Biochemist: The target is an excisionase family DNA binding protein from Lachnospiraceae. Its surface mixes greasy side chains with charged and polar ones. How does a small binder cover the former without burying the latter unpartnered?

The target sequence is: MKTVVNETIKKEVSNSALTMTMDDFIGYIGAGKHTANKIVEQAKAKIYIGRRVLINMEKVKDYLNDISE

The starting 80-residue minibinder is: QSEREAERARELLRRKFEIYREVRGEFEPQIREVARRRGGGRRIMRRIMVRVIDLILENPGLPPEELRERIRRIIERILS

The two are predicted to dock like this:
């Protein structure tokens, strides 16, 4: 049974070019792997495509906005 | 194919974030100094990250030289 969640995940990847790997994200924030993992988890920004994981940077931005001014 | 276009778009985006990292590296001593004086180094970095993400999303066709300059201005304003 397919769910709306699966289609949403595929659409986010194909419609948005603003995704990156975890390695690229660690380099982006410059704060270390542990901090990067925490942000990604709290932002709920992981996109699973089979065995691959990408980071949705729009969700990261939304989360960072929520916890800052 | 559509998948190939998405990968190319991600590569171009990665290049933009590499520019951000280069500019951020140029400001590392200044960021560290301001964070030492005012505190809130994590807040400073979060504000920079949010503004850079917004810049890139709102300006997909921005040339690399202008992107670099705009990121410098973002950092300078946050540090001022």
């Amino acid at each position: 049974m397919k769910t709306v969640v699966n289609e949403t995940i595929k659409k986010e990847v194909s419609n948005s070019a603003l995704t990156m790997t975890m390695d690229d994200f660690i380099g982006y924030i410059g704060a270390g792997k542990h901090t990067a993992n925490k942000i990604v988890e709290q932002a709920k920004a992981k996109i699973y495509i089979g065995r691959r994981v990408l980071i949705n940077m729009e969700k990261v931005k939304d989360y960072l906005n929520d916890i800052s001014e | 194919q559509s998948e190939r276009e998405a990968e190319r778009a991600r590569e171009l985006l990665r290049r933009k974030f590499e520019i951000y990292r280069e500019v951020r590296g140029e400001f590392e001593p200044q960021i560290r100094e301001v964070a030492r004086r005012r505190g809130g180094g994590r807040r400073i970095m979060r504000r920079i990250m949010v503004r850079v993400i917004d810049l890139i999303l709102e300006n997909p066709g921005l040339p690399p030289e202008e992107l670099r300059e705009r990121i410098r201005r973002i950092i300078e304003r946050i540090l001022s």

Structural biologist: Every structure and binding verdict here comes from computation, not experiment. Each step changes the binder and is compared with the template, the best design so far. The starting design has no reliable placement on the target.

Biochemist: What does V50A, in the binder's second helix, do?

Structural biologist: V50 has no assignable contacts yet. The change is predicted to weaken binding, and with the binder still unplaced, no contact explains why.

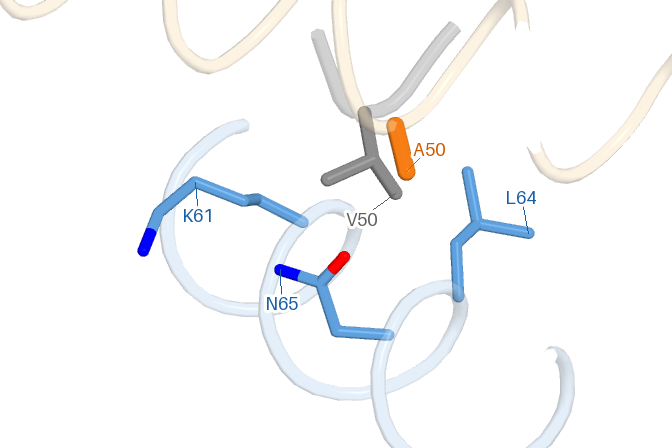
V50A near target K61, L64 and N65, with the old side chain gray, the new one orange and target residues blue. Each close-up shows one of several predicted models, with close polar atoms joined by dashes; the description keeps to bonds found in a majority of the models.

Biochemist: How about F17P and Y20F in the first helix, with R46I and D54T in the second?

Structural biologist: None of the four has known partners. This variant is predicted to bind more weakly and remains unplaced. Proline may disrupt the helix, though the changes cannot be separated.

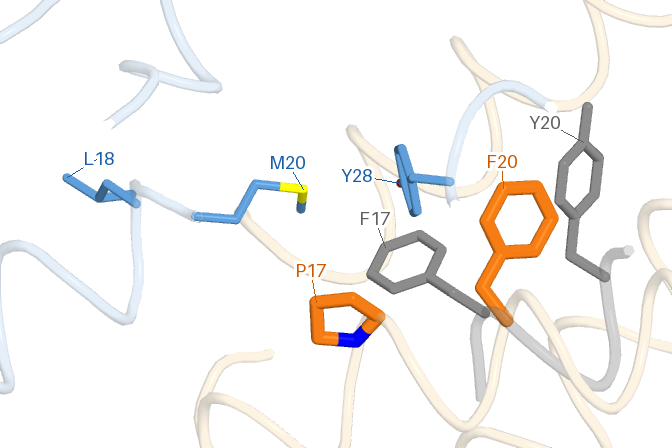
F17P and Y20F near target L18, M20 and Y28.

Biochemist: And F17K, Y20R, R21I and V50T?

Structural biologist: Again there are no established contacts to lose. Weaker binding is predicted. Two aromatics become positive charges, but without a credible pose I cannot assign a cause.

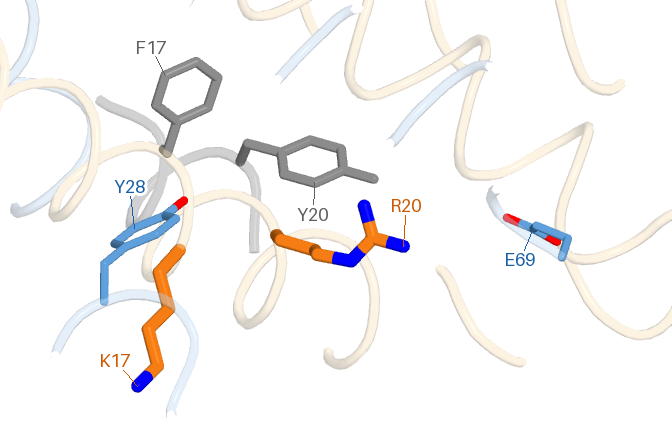
F17K and Y20R near target Y28 and E69, with the old binder laid onto the new pose.

Biochemist: What about R24Q in the first helix?

Structural biologist: R24 has no defined partner so far. Removing its charge is predicted to weaken binding. The binder still does not settle, leaving the reason open.

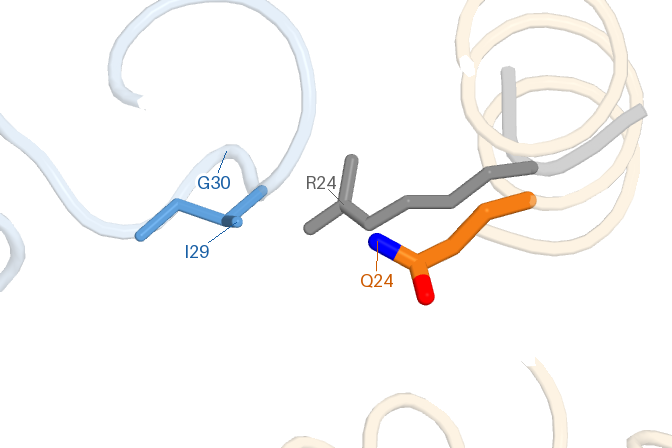
R24Q near target I29 and G30.

Biochemist: What happens with D54T alone?

Structural biologist: D54 likewise has no known contact. The change is predicted to strengthen binding, and the variant becomes the template. A pose emerges, with T54 against target K61. Threonine's methyl group may suit the lysine's hydrocarbon stem, and its hydroxyl is easier to bury than a carboxylate.

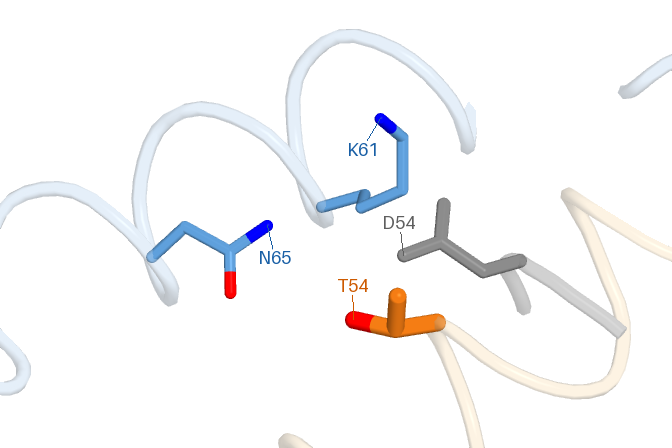
D54T near target K61 and N65.

Biochemist: And Y20F by itself?

Structural biologist: Y20 grazes target Y28 and I29. Predicted binding is about the same, so the template stays. F20 grazes only Y28, while binder R10 moves from target T19 to A17 and binder R14 leaves Y28. The hydroxyl seems to matter little in this pose.

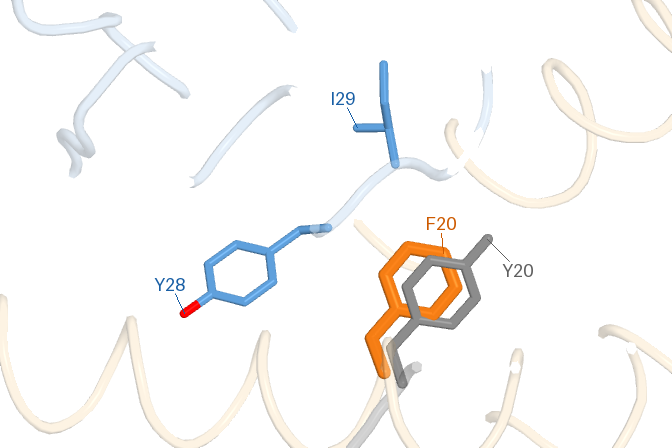
Y20F near target Y28 and I29.

Biochemist: What does F17E do?

Structural biologist: F17 rests against target M20, Y28 and M57. The variant is predicted to bind far more weakly and has no dependable pose. A carboxylate probably fares poorly in that greasy patch.

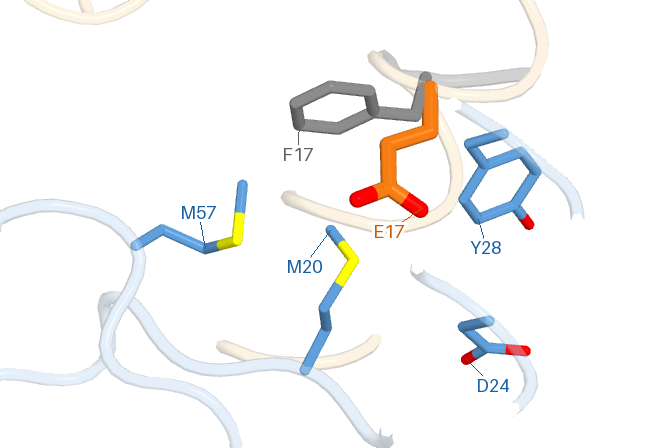
F17E near target M20, D24, Y28 and M57, with the variant laid onto the earlier design's pose.

Biochemist: Suppose we combine F17G, Y20F, G25D and R42L?

Structural biologist: F17 and Y20 have those same partners, G25 has no persistent one, and R42 brushes target T35. The set is predicted to weaken binding greatly, and the placement becomes uncertain. Losing the F17 ring may contribute, but this step cannot isolate it.

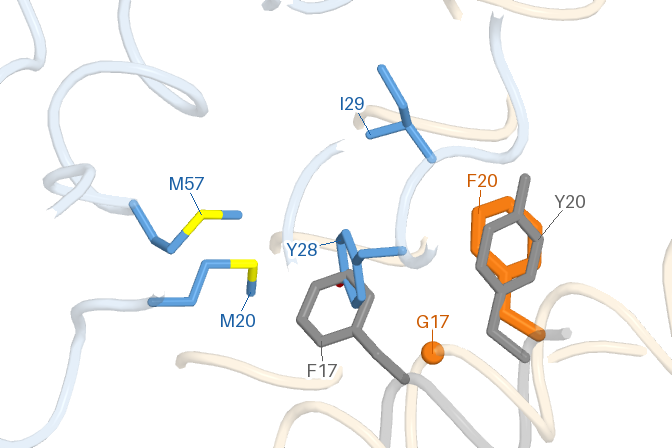
F17G and Y20F near target M20, Y28, I29 and M57.

Biochemist: What about R46I alone?

Structural biologist: R46 only skims target I67. This design is predicted to bind much more tightly and becomes the template. I46 lies against target T35 and I39, where a branched hydrocarbon plausibly fits better than a long, charged chain. Binder Y20 and R24 gain hydrogen bonds to the backbone of target Y28 and G27 respectively, and R10 meets target A17. Binder R14 loses target Y28, and F17 loses M57.

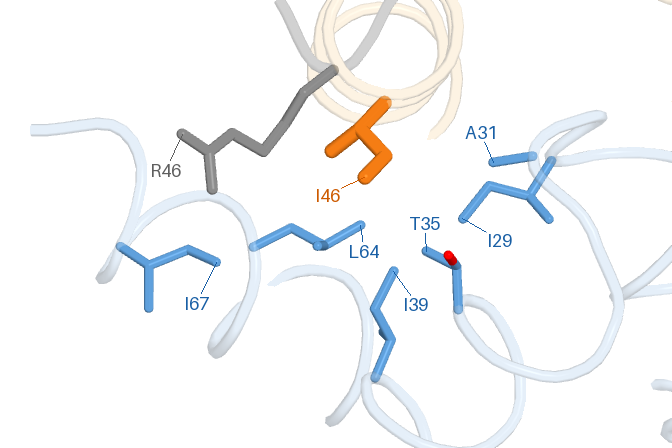
R46I near target I29, T35, I39 and I67.

Biochemist: And K16A, in the first helix?

Structural biologist: K16 makes no lasting contact with the target. Even so, alanine is predicted to weaken binding sharply, leaving no trustworthy pose. The contacts do not explain it.

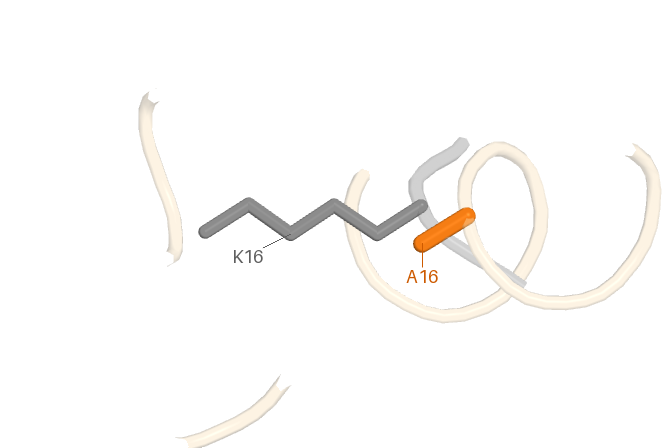
K16A, with no target residue close enough to draw.

Biochemist: How do R10E, L13Y, E18W and L57Q fare?

Structural biologist: R10 touches target A17, L13 touches target L18, and E18 lies against target Y28 and hydrogen-bonds to it. Binder L57 covers target M57, E58 and K61. Far weaker binding is predicted, with no settled pose. Several contacts are disturbed at once, so making L57 polar is only one suspect.

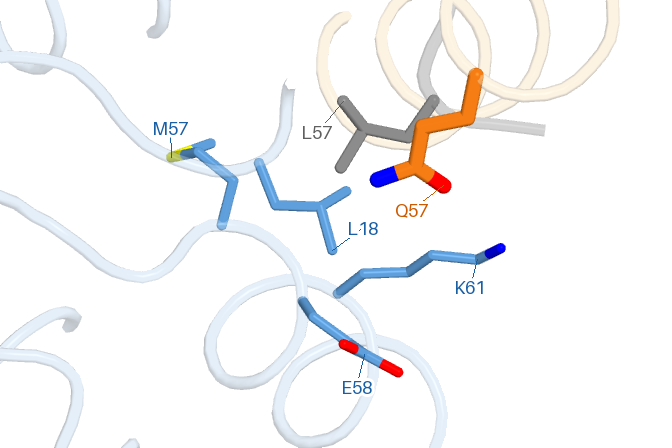
L57Q near target L18, M57, E58 and K61.

Biochemist: What about F17G by itself?

Structural biologist: F17 now sits on target M20 and Y28. Removing the ring is predicted to weaken binding severely, and the binder loses its placement. This template apparently relies on that packing, and glycine may also loosen the helix.

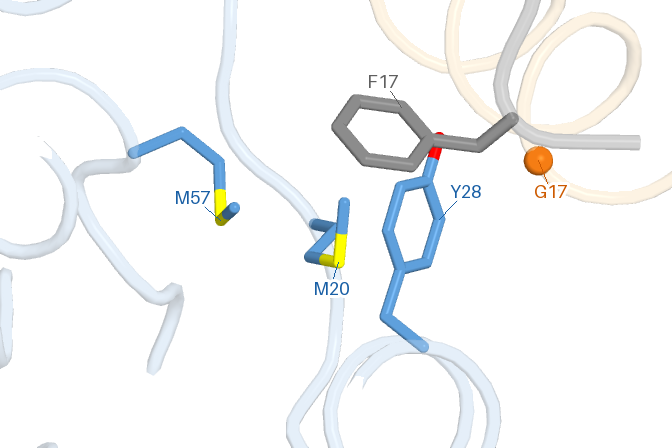
F17G near target M20, Y28 and M57.

Biochemist: And R10L, E18R, R24A and I46N?

Structural biologist: R10, E18 and I46 meet target A17, Y28 and the T35/I39 pair respectively, while R24 hydrogen-bonds to the backbone of target G27 and Y28. The variant is predicted to bind much more weakly and cannot be placed reliably. Lost hydrogen bonds and lost hydrophobic packing could both contribute.

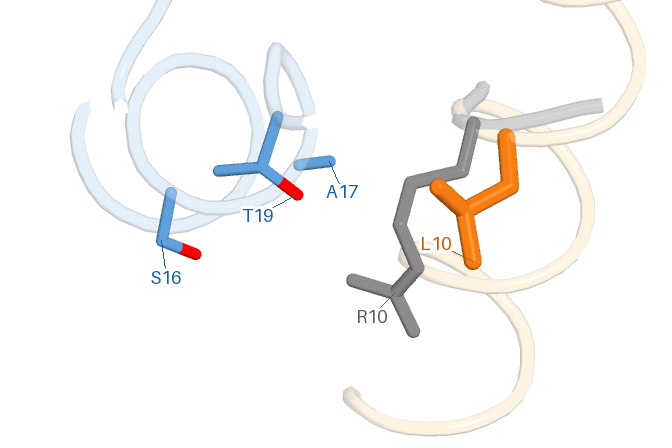
R10L near target S16, A17 and T19, with the variant laid onto the earlier design's pose.

Biochemist: What of R24K, M49Q, V50E and T54G?

Structural biologist: R24 makes those backbone bonds. M49 nestles against target F25, Y28 and I29, V50 meets target L64 and N65, and T54 now hydrogen-bonds to N65. Together the changes are predicted to weaken binding greatly, with no clear pose. Polar groups facing hydrophobic surface are a plausible cause, though none is tested alone.

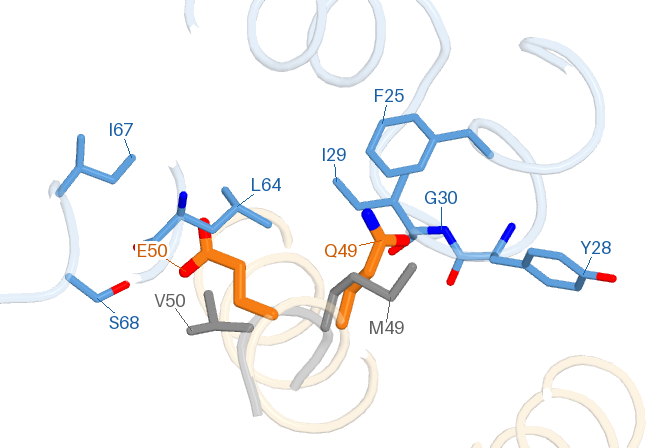
M49Q and V50E near target F25, Y28, I29 and L64, with the variant laid onto the earlier design's pose.

Biochemist: What does A6R do, early in the first helix?

Structural biologist: A6 lightly touches target V13 and A17. Arginine there is predicted to bind far more weakly. R6 brushes only V13, binder R10 and R42 lose target A17 and A31 respectively, and Y20 loses its backbone bond to target Y28. The extra bulk may nudge the helix out of position.

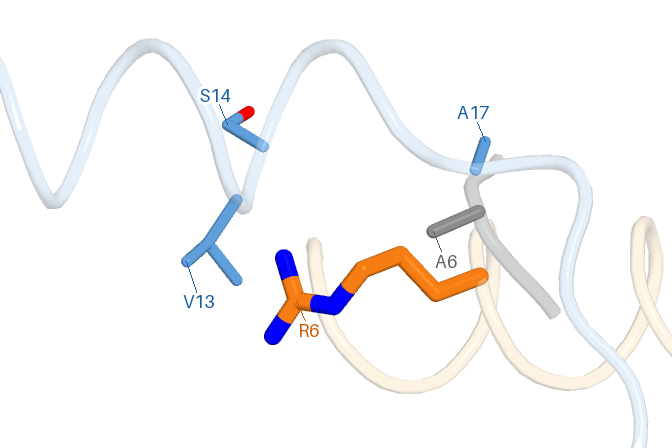
A6R near target V13, S14 and A17.

Biochemist: And R10K, which keeps the charge?

Structural biologist: R10 leans on target A17. The swap is predicted to weaken binding drastically, and the pose becomes unreliable. Charge alone seems insufficient. Arginine's reach or flat guanidinium may matter, but that contact says little about why.

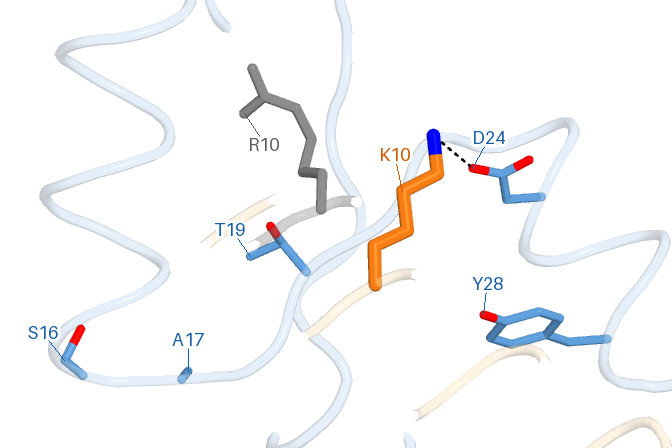
R10K near target A17, T19, D24 and Y28.

Biochemist: What happens with Q1P, F17G, R21A and V50A?

Structural biologist: Q1, at the chain's start, has no stable partner. F17 contacts target M20 and Y28, R21 contacts Y28, and V50 contacts target L64 and N65. The combination is predicted to bind more tightly and becomes the template.

The pose shifts. P1 stays unengaged, the G17 backbone hydrogen-bonds to target Y28, A21 skims target G27, and A50 keeps L64 and N65. Binder L13 gains target M20 and its own backbone bond to Y28, and R14 meets target D24. Binder R10 leaves target A17, and E18 leaves Y28. Smaller side chains may let the helices settle differently. F17G and V50A each fare poorly alone on earlier templates, so the gain belongs to the set.

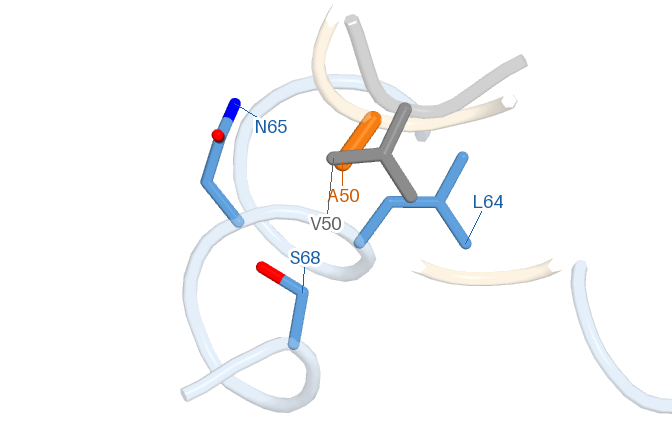
V50A near target L64, N65 and S68.

Biochemist: How about L13N, I46M, L57E and E58V?

Structural biologist: L13 lies on target L18 and M20, with its backbone bond to Y28, and I46 now meets target I67 and S68. Binder L57 spans target L18, M57, E58 and K61, and binder E58 forms a salt bridge with K61. The variant is predicted to bind far more weakly, without a convincing pose. Two leucines turn polar, the bridging residue goes and new charge faces target E58, any of which might contribute.

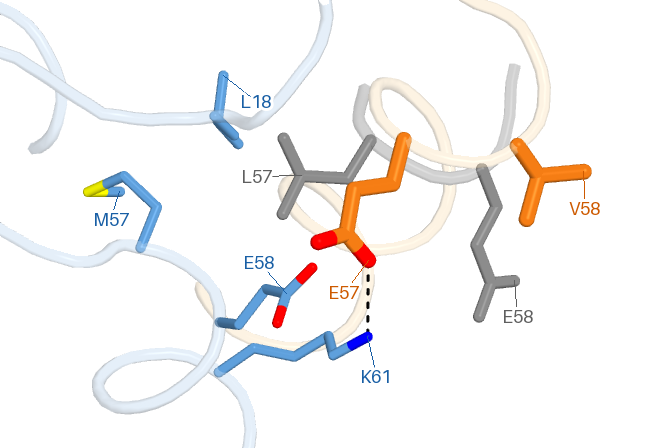
Binder L57E and E58V near target L18, M57, E58 and K61.

Biochemist: And R14E, R24S, A50S and I56Y?

Structural biologist: R14 rests on target D24, R24 bonds to the backbone of target G27 and Y28, A50 meets target L64 and N65, and I56 touches Y28. These changes are predicted to weaken binding greatly, and no firm pose remains. Repulsion from D24, lost hydrogen bonds and crowding at Y28 are all possible causes.

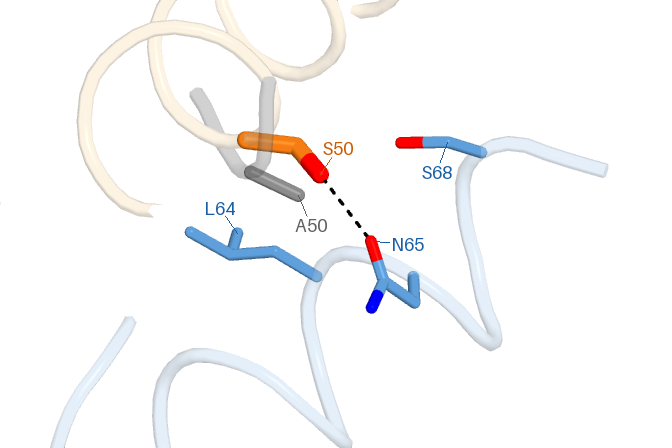
A50S near target L64, N65 and S68.

Biochemist: Which design comes out best overall?

Structural biologist: The one carrying D54T, R46I, Q1P, F17G, R21A and V50A. It has a confidently modelled interface and is predicted to bind far more tightly than the start.

Its sequence is: PSEREAERARELLRRKGEIYAEVRGEFEPQIREVARRRGGGRRIMIRIMARVITLILENPGLPPEELRERIRRIIERILS

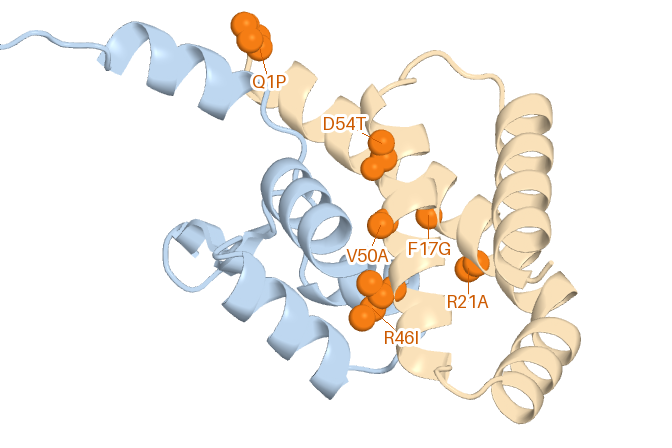
The whole final complex, with the target pale blue, the binder pale orange and side chains that differ from the start as orange spheres.

Biochemist: So what does this target want from a binder?

Structural biologist: The predictions favor two helices gathered around target Y28. Binder Y20, I53 and I56 pack against it, the backbone at L13 and G17 hydrogen-bonds to it, and R24 binds the target backbone at G27 and Y28. Arginines at binder 10 and 14 meet target T19 and L54, and target D24, respectively.

They also favor hydrophobic side chains at binder 13, 46, 49, 53 and 57, covering target L18, M20, I29, I39, M57 and I67, with alanine at 50 beside target L64. At the polar edge, binder T54 packs on target K61 and hydrogen-bonds to N65, while binder E58 pairs with K61.

They disfavor arginine at binder 6 or 46, aspartate at 54, glutamate at 17, lysine at 10 and alanine at 16, each judged on the template of its step. Polar replacements along the hydrophobic face also look risky, though that evidence is mostly from combinations. Small residues at 17 and 50 are favored only as part of the set that shifts the pose.